User: The target is a RelE/StbE family mRNA interferase toxin from a type II toxin-antitoxin system in Spirochaetota: MTVKKYKINIYPSAEKDLLEIKEYFVNKLKTSPNNLFQKFYDSLDLLEFNPTIHSLVKDTYLNQLGYRMYPIDNFLVFYVIVNDEIQIHRFLYGKRDYLLIL

My starting nanobody, numbered sequentially along the chain, is: QVQLQESGGGLVQAGGSLRLSCTTSGLTSSYYTLSWFRQAPGEEREFVGAIDWLTGTTDYADSVKGRFTISRDNAKNTFYLQMNSLKTEDTAVYYCAATTKYLPSSVSEMDYWGQGTQVTVSS

Predicted complex (target, then binder):
């Protein structure tokens, strides 16, 4: 039985989020973001074969849009599944109000 | 499928500079690590440096820090190894490689390899 592999698409909004996080770690905290980014890449490997492993967001509006989310350290990853593609939309500090940002 | 092709190798005098290129095709995502490895005769293939394509973050082996720089040109699907202050110890076949793992430095973690380009540094 062949396990289906979904394509990962990092949206420009998520790419921008990652670059801002990198700048914050390097320039403000004077520490490396590499452990965080390692965990993120590991999570993408899991998603490729298990796209629905994380729950839909409970907010009614985001739920109807198909948003799913999961934590990495103090951050939240937001994604949707469209036509065998996993779209990574945001990578946000977990204490932000993502209802206002999404 | 994924293909990696190195170019730019050659003969150069110690203290000189050389720039290697790796052209990529068939990479379908933006979260690859692209790496340079090298292998001298009779030696194991060793890590030189890497760039994370998504964030532009680089890592280098201690033996090349400050002398070698990796850069990318997304429009050309190409990444480069700029080698300055070359030493005879830098003589090797240089390989580009790719993986979806974040900035790994081991041969076993690479998913794809190029065929290599020879760099010879004369004294």
């Amino acid at each position: 039985m062949t396990v289906k592999k979904y394509k990962i698409n990092i949206y420009p909004s998520a790419e921008k989020d990652l670059l801002e996080i990198k700048e914050y770690f390097v320039n403000k905290l004077k520490t490396s973001p590499n452990n965080l980014f390692q965990k993120f890449y590991d999570s993408l490997d899991l998603l490729e074969f298990n796209p629905t492993i994380h729950s839909l967001v409970k907010d009614t509006y985001l739920n109807q849009l198909g948003y799913r989310m999961y934590p990495i350290d103090n951050f939240l990853v937001f994604y949707v599944i469209v036509n065998d593609e996993i779209q990574i939309h945001r990578f946000l500090y977990g204490k932000r109000d993502y209802l206002l940002i999404l | 499928q994924v293909q990696l092709q190195e170019s730019g190798g050659g003969l150069v005098q110690a203290g000189g500079s050389l720039r290697l290129s790796c052209t990529t095709s068939g990479l379908t995502s933006s979260y690859y690590t692209l790496s340079w490895f090298r292998q001298a005769p009779g030696e194991e293939r060793e890590f030189v440096g890497a760039i994370d394509w998504l964030t532009g973050t680089t890592d280098y082996a201690d033996s090349v820090k400050g002398r070698f720089t990796i850069s990318r040109d997304n429009a050309k699907n190409t990444f480069y190894l700029q080698m300055n202050s070359l030493k005879t110890e830098d003589t090797a076949v240089y390989y580009c490689a790719a993986t979806t793992k974040y900035l790994p430095s081991s041969v076993s973690e690479m998913d794809y390899w190029g065929q290599g380009t020879q760099v010879t540094v004369s004294s």

What is the site like?

Advisor: It spans a target strand around I8 and I10 and helices bearing L18, F37, Y41 and L44, with charged residues nearby. Binder Y31 in CDR1, D52, L54 and T55 in CDR2, and Y102 in CDR3 make the starting contacts. Every structure and outcome here reflects a computed view of the interface rather than a laboratory measurement. Each design is compared with the reference, the best so far.

User: What would you expect T100M to do to binding?

Advisor: Probably weaken it, so the start remains the reference. Threonine and methionine at this CDR3 position both only graze target Y41. Binder L54 gains packing against Y41, but the contacts don't explain the decline.

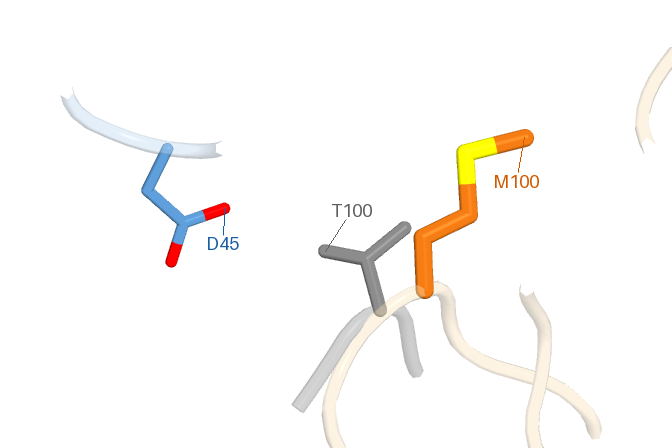
T100M is shown near target D45, with the old side chain gray, the new one orange and the target blue. In every panel, a dashed line is a polar contact in that particular model; some don't hold up in repeat predictions, and the text doesn't count them.

User: How would T28M, Y31L and L103V change the interaction?

Advisor: They are predicted to weaken it greatly and are dropped. In the reference, binder Y31 packs against target I8, Y41 and L44 and hydrogen-bonds to E48, while binder T28 and L103 just brush target K7 and N34, respectively. No reliable pose emerges afterward. Losing tyrosine's ring and hydroxyl is a plausible cause, though the swaps aren't separated.

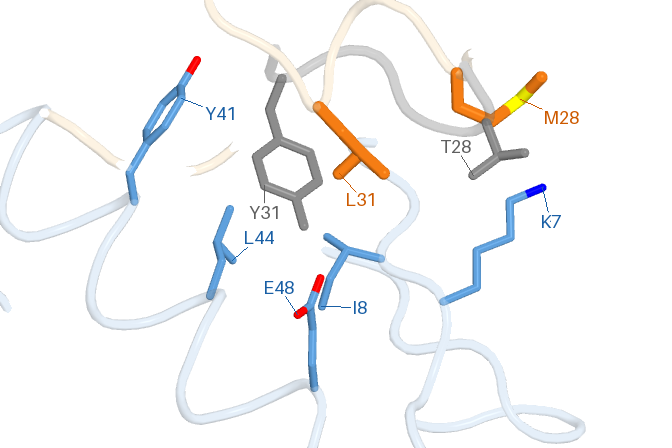
Y31L and T28M are overlaid on the reference pose beside target K7, I8, Y41, L44 and E48.

User: Are Y31F, L54V and G56D bad news for binding?

Advisor: Yes, predicted binding suffers badly, and the reference stays. Phenylalanine lacks the hydroxyl that reaches target E48, valine shortens a side chain resting on target I10, E15 and L18, and aspartate adds charge where glycine skims target K22. The new pose is too uncertain to assign blame.

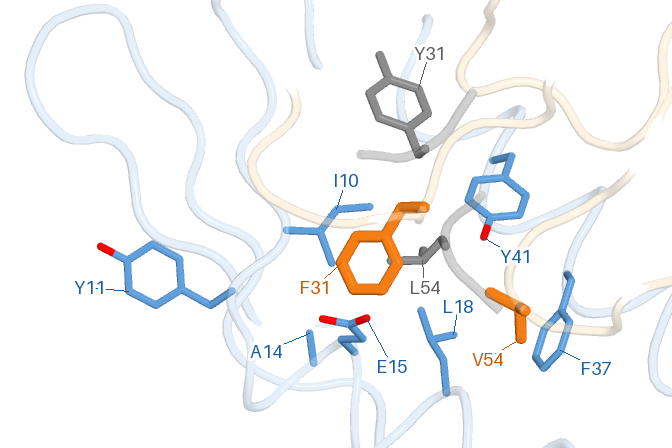
Y31F and L54V are shown with target I10, E15, L18, F37 and Y41.

User: Can I order T28D, Y31I and D52W without worrying about losing binding?

Advisor: No, binding is expected to drop sharply, so these are left out. Beyond changing peripheral T28 near target K7, the design removes the binder's Y31 ring and puts bulky tryptophan where D52 hydrogen-bonds to target Y41. Either could hurt, but there is no trustworthy pose to inspect.

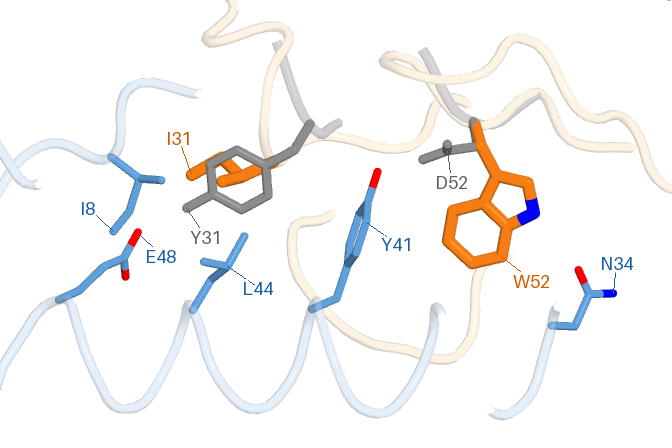
Y31I and D52W are laid onto the reference pose with target I8, N34, Y41, L44 and E48.

User: Does L54I disrupt association with the target?

Advisor: No, predicted association improves greatly, and this becomes the reference. Both isomers pack from CDR2 against target I10, E15 and L18. Elsewhere, binder Y31 and T100 gain hydrogen bonds to target D45 and binder D52 settles against target Y41, while binder Y102 loses its hydrogen bond to target N34. Isoleucine branches closer to the backbone, which may seat the loops better.

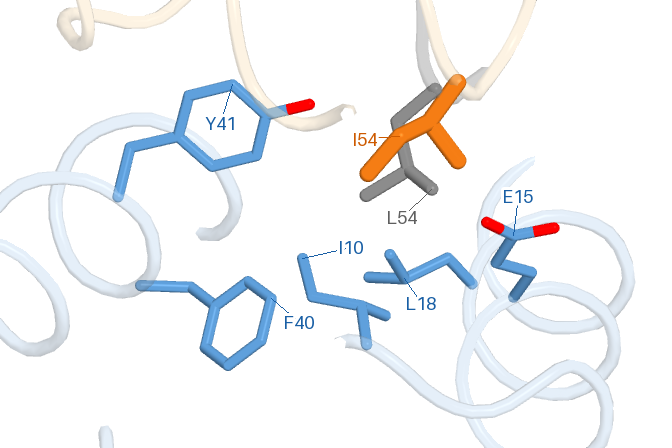
L54I is shown among target I10, E15, L18, F40 and Y41.

User: What should I expect from W53R?

Advisor: Weaker predicted binding, so it isn't kept. Neither side chain at this CDR2 position contacts the target steadily, but the pose shifts. Binder Y31 loses its packing on target I8, Y41 and L44. Binder Y32 moves against target I10 and Y41, and binder Y102 regains its bond to target N34, apparently without making up the loss.

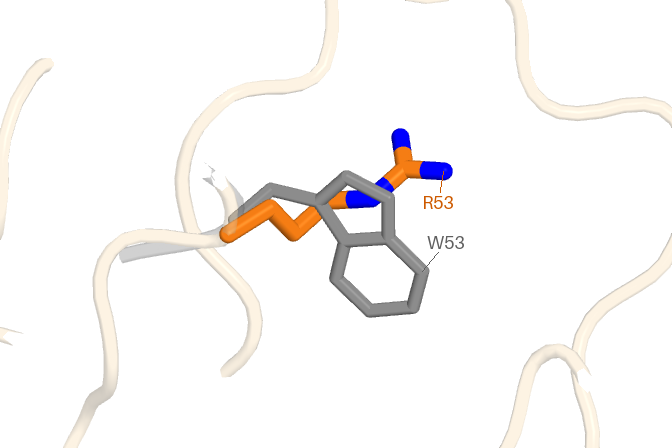
W53R is shown with no target residue close enough to draw.

User: How would T55S change the interaction?

Advisor: It would weaken it greatly, by prediction, so T55 stays. This CDR2 threonine rests against target L19 and makes a backbone hydrogen bond with target K22, whereas serine hardly reaches either. Threonine's extra methyl group probably provides packing and helps position the backbone.

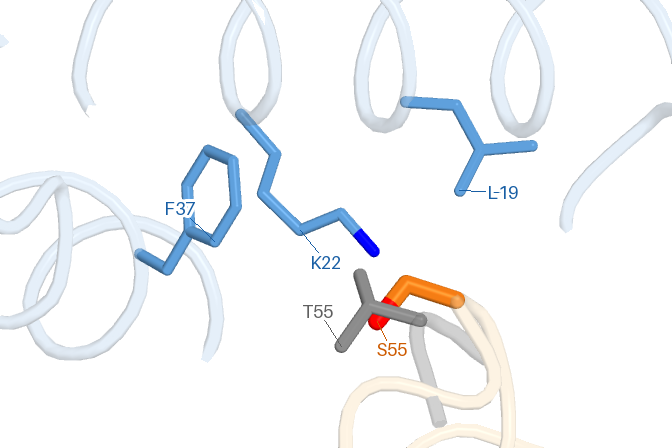
T55S is shown beside target L19, K22 and F37.

User: Is T57K bad news?

Advisor: Yes, modelled binding suffers heavily, and the swap is discarded. T57 in CDR2 hydrogen-bonds to target K22. Lysine would replace that partner with a longer, like-charged side chain, so repulsion is plausible, although the variant cannot be placed with confidence.

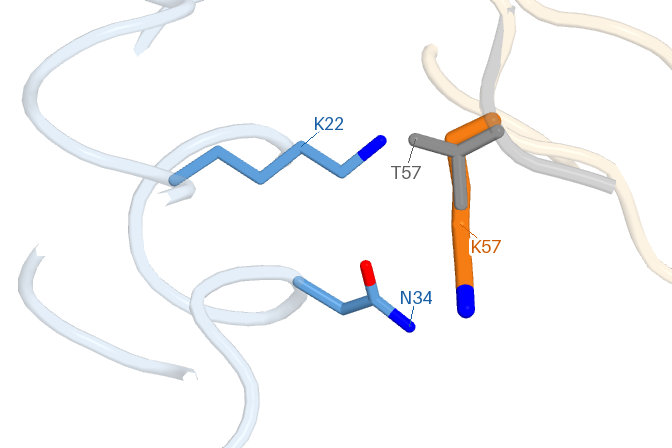
T57K is shown with target K22 and N34.

User: Can I order I54V without losing binding?

Advisor: No, predicted binding drops, so I54 stays. Valine keeps the packing against target E15 but loses I10 and L18. Binder T55 also loses its backbone bond with target K22, though binder S30 gains one to the backbone of target I8. Early branching alone seems insufficient without isoleucine's reach.

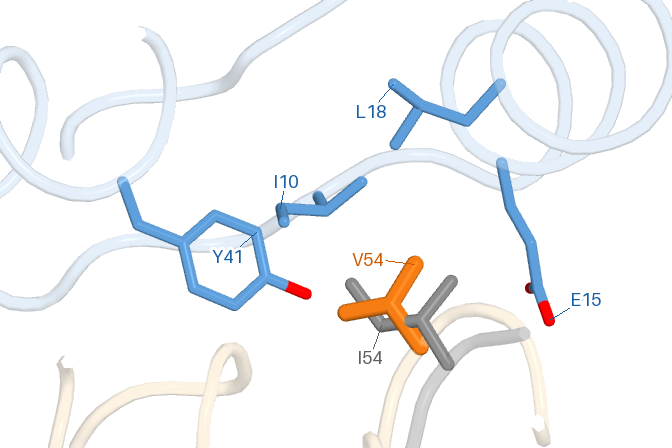
I54V is shown with target I10, E15, L18 and Y41.

User: Does T28V disrupt association?

Advisor: No, computed association is about the same, and the reference keeps T28. These similarly sized residues both skim target K7 and I8 from CDR1, suggesting that the hydroxyl contributes little.

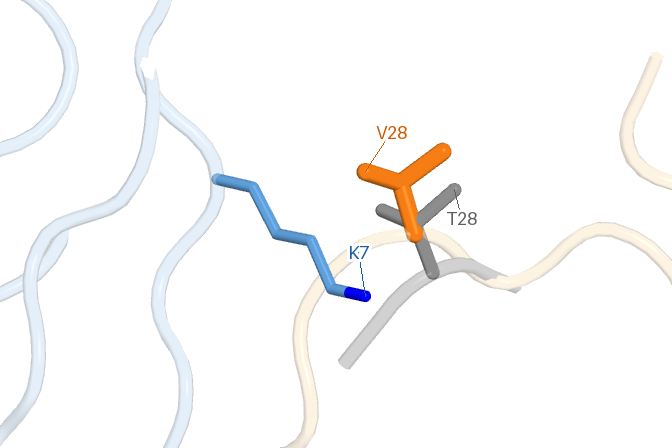
T28V is shown near target K7.

User: What would you expect from T57S, T100R and K101R together?

Advisor: Stronger predicted binding, and all three join L54I in the reference. Serine preserves the hydrogen bond to target K22. In CDR3, R100 trades threonine's hydrogen bond to target D45 for salt bridges with D45 and E48, despite lying near the target's positive K5. R101 bridges to target D42, which lysine only brushes. Pairing arginines with this acidic helix probably helps, but no swap is tested alone.

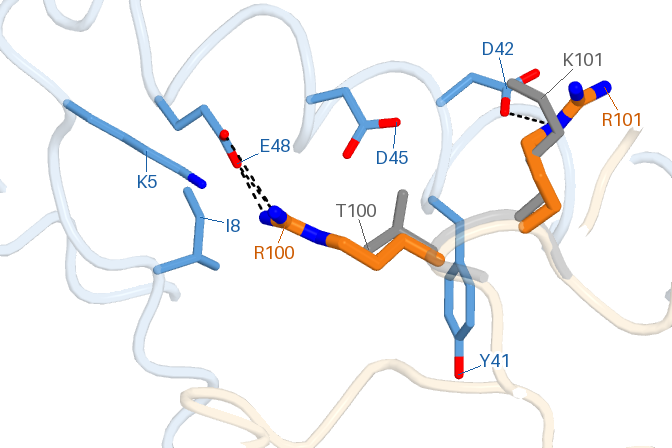
T100R and K101R are shown with target K5, Y41, D42, D45 and E48.

User: How would Y31I alone change the interaction?

Advisor: It is predicted to weaken it severely, so Y31 stays. Here the tyrosine lies against target I8, I10, Y41 and L44 and hydrogen-bonds to D45 and E48, while isoleucine holds no steady contact. Binder S30, D52 and I54 also lose contacts, though binder Y102 regains its bond to target N34. The long aromatic side chain appears to anchor CDR1 between strand and helix.

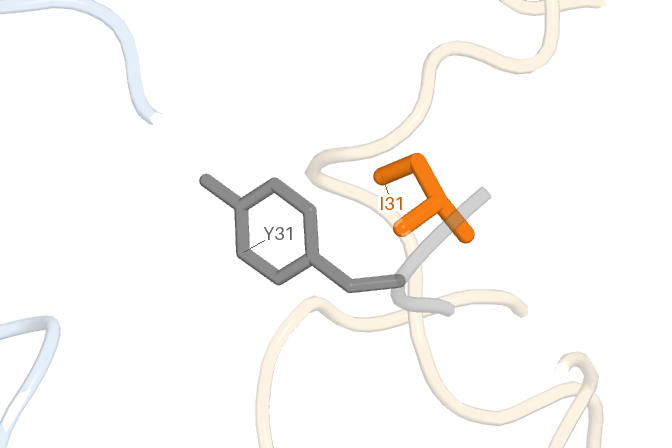
Y31I is shown with the old binder laid onto the new pose and no target residue near enough to draw.

User: Are I54L, S57I and E109A bad news?

Advisor: Yes, expected binding suffers, and none is kept. L54 retains target E15 and L18 and adds Y41, against which binder D52 stops packing. I57 exchanges serine's hydrogen bond to target K22 for packing on K22 and F37. Position 109 in CDR3 has no stable contact either way. Undoing L54I is a reasonable suspect, but the lost hydroxyl may also matter.

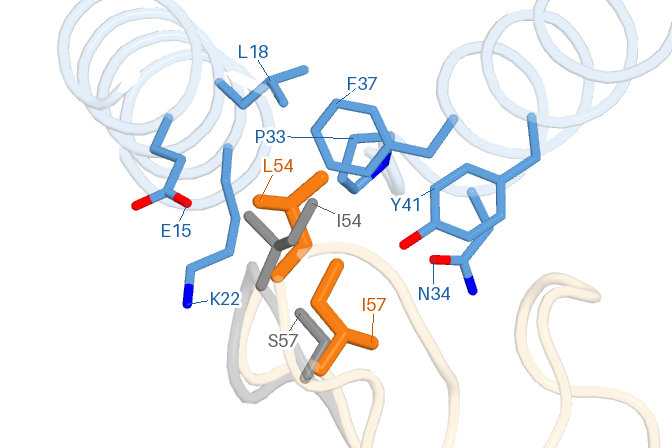
I54L and S57I are shown with target E15, L18, K22, F37 and Y41.

User: Can I order T28I, S30Q and Y32I without losing binding?

Advisor: No, binding is predicted to fall, so the reference stands. Within CDR1, Q30 gives up serine's hydrogen bond to target E15, instead packing on target I10 and bonding to its backbone. Binder positions 28 and 32 still only graze target K7 and Y41, respectively. These contacts don't single out a cause.

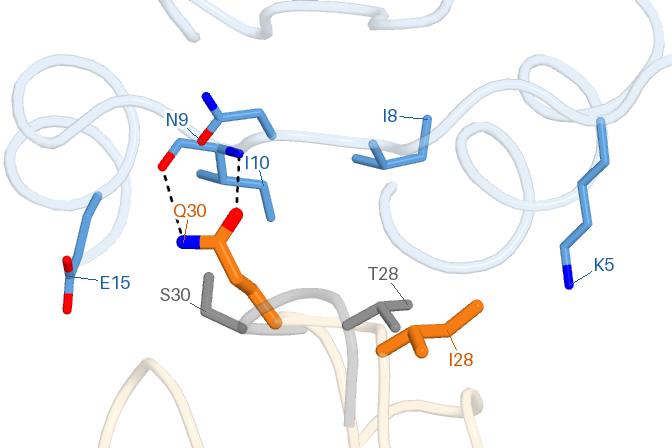
S30Q and T28I are shown with target K5, I8, N9, I10 and E15.

User: Does S30G disrupt association?

Advisor: Yes, modelled association is badly disrupted, so S30 stays. Serine hydrogen-bonds to target E15, while glycine makes no lasting contact. Besides removing the hydroxyl, glycine may loosen the loop beside binder Y31.

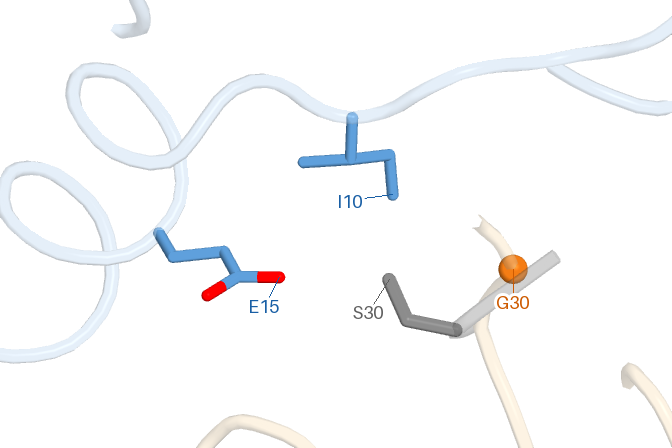
S30G is shown near target I10 and E15.

User: What would you expect W53R to do on the current reference?

Advisor: Probably strengthen binding, and it is carried forward. Where tryptophan has no steady contact, arginine now forms a salt bridge with target E15. Binder S30 switches its hydrogen bonding from E15 to the backbone of target I8 and I10, and binder Y31 loses its bond to target E48 but stays packed. The same swap hurts on the earlier reference, so the intervening T57S, T100R and K101R may hold a pose that lets R53 reach its partner.

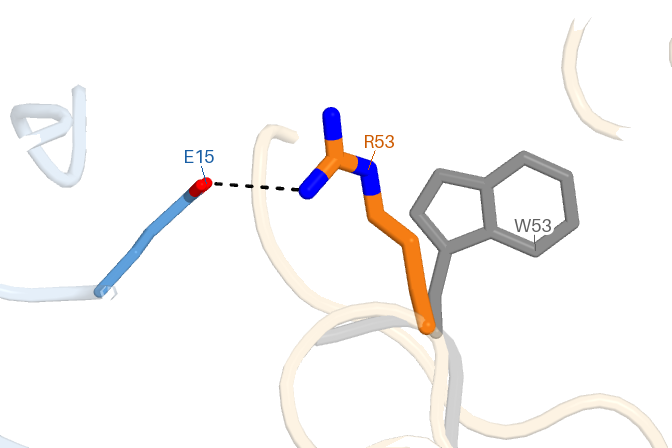
W53R is shown with target E15.

User: Which design is best overall?

Advisor: The one carrying W53R, L54I, T57S, T100R and K101R, with a confidently modelled interface and far better predicted binding than the start: QVQLQESGGGLVQAGGSLRLSCTTSGLTSSYYTLSWFRQAPGEEREFVGAIDRITGSTDYADSVKGRFTISRDNAKNTFYLQMNSLKTEDTAVYYCAATRRYLPSSVSEMDYWGQGTQVTVSS

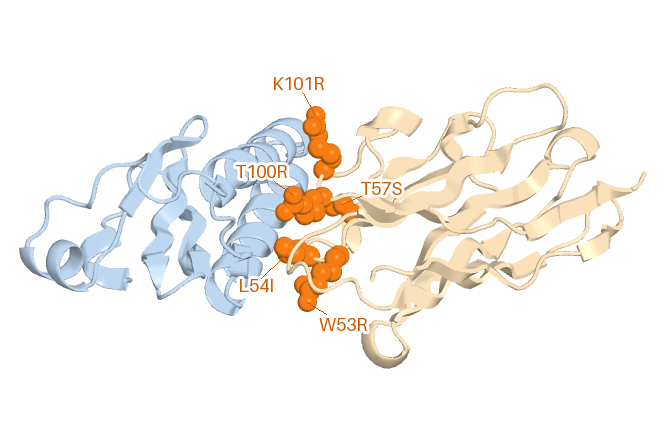
The whole complex is shown with the target pale blue, the binder pale orange and side chains that differ from the start as orange spheres.

User: What does this target want from a binder?

Advisor: The predictions favor a closely fitted hydrophobic center. Tyrosine at binder position 31 covers target I8, I10, Y41 and L44, and isoleucine at 54 suits target I10, E15 and L18 better than leucine or valine. Threonine at 55 meets target K22 and F37. Binder D52 and Y102 also engage target Y41, though neither is tested alone.

Around that center, they favor small hydroxyl side chains: serine at 30 for the target strand, and serine or threonine at 57 for target K22. Binder arginines at 100 and 101 pair with target E48 and D42, and one at 53 pairs with target E15, helping only in the design that already has S57, R100 and R101.

They argue against aliphatic replacements for binder Y31, trimming positions 30, 54 or 55, methionine at 100, and lysine at 57 facing target K22.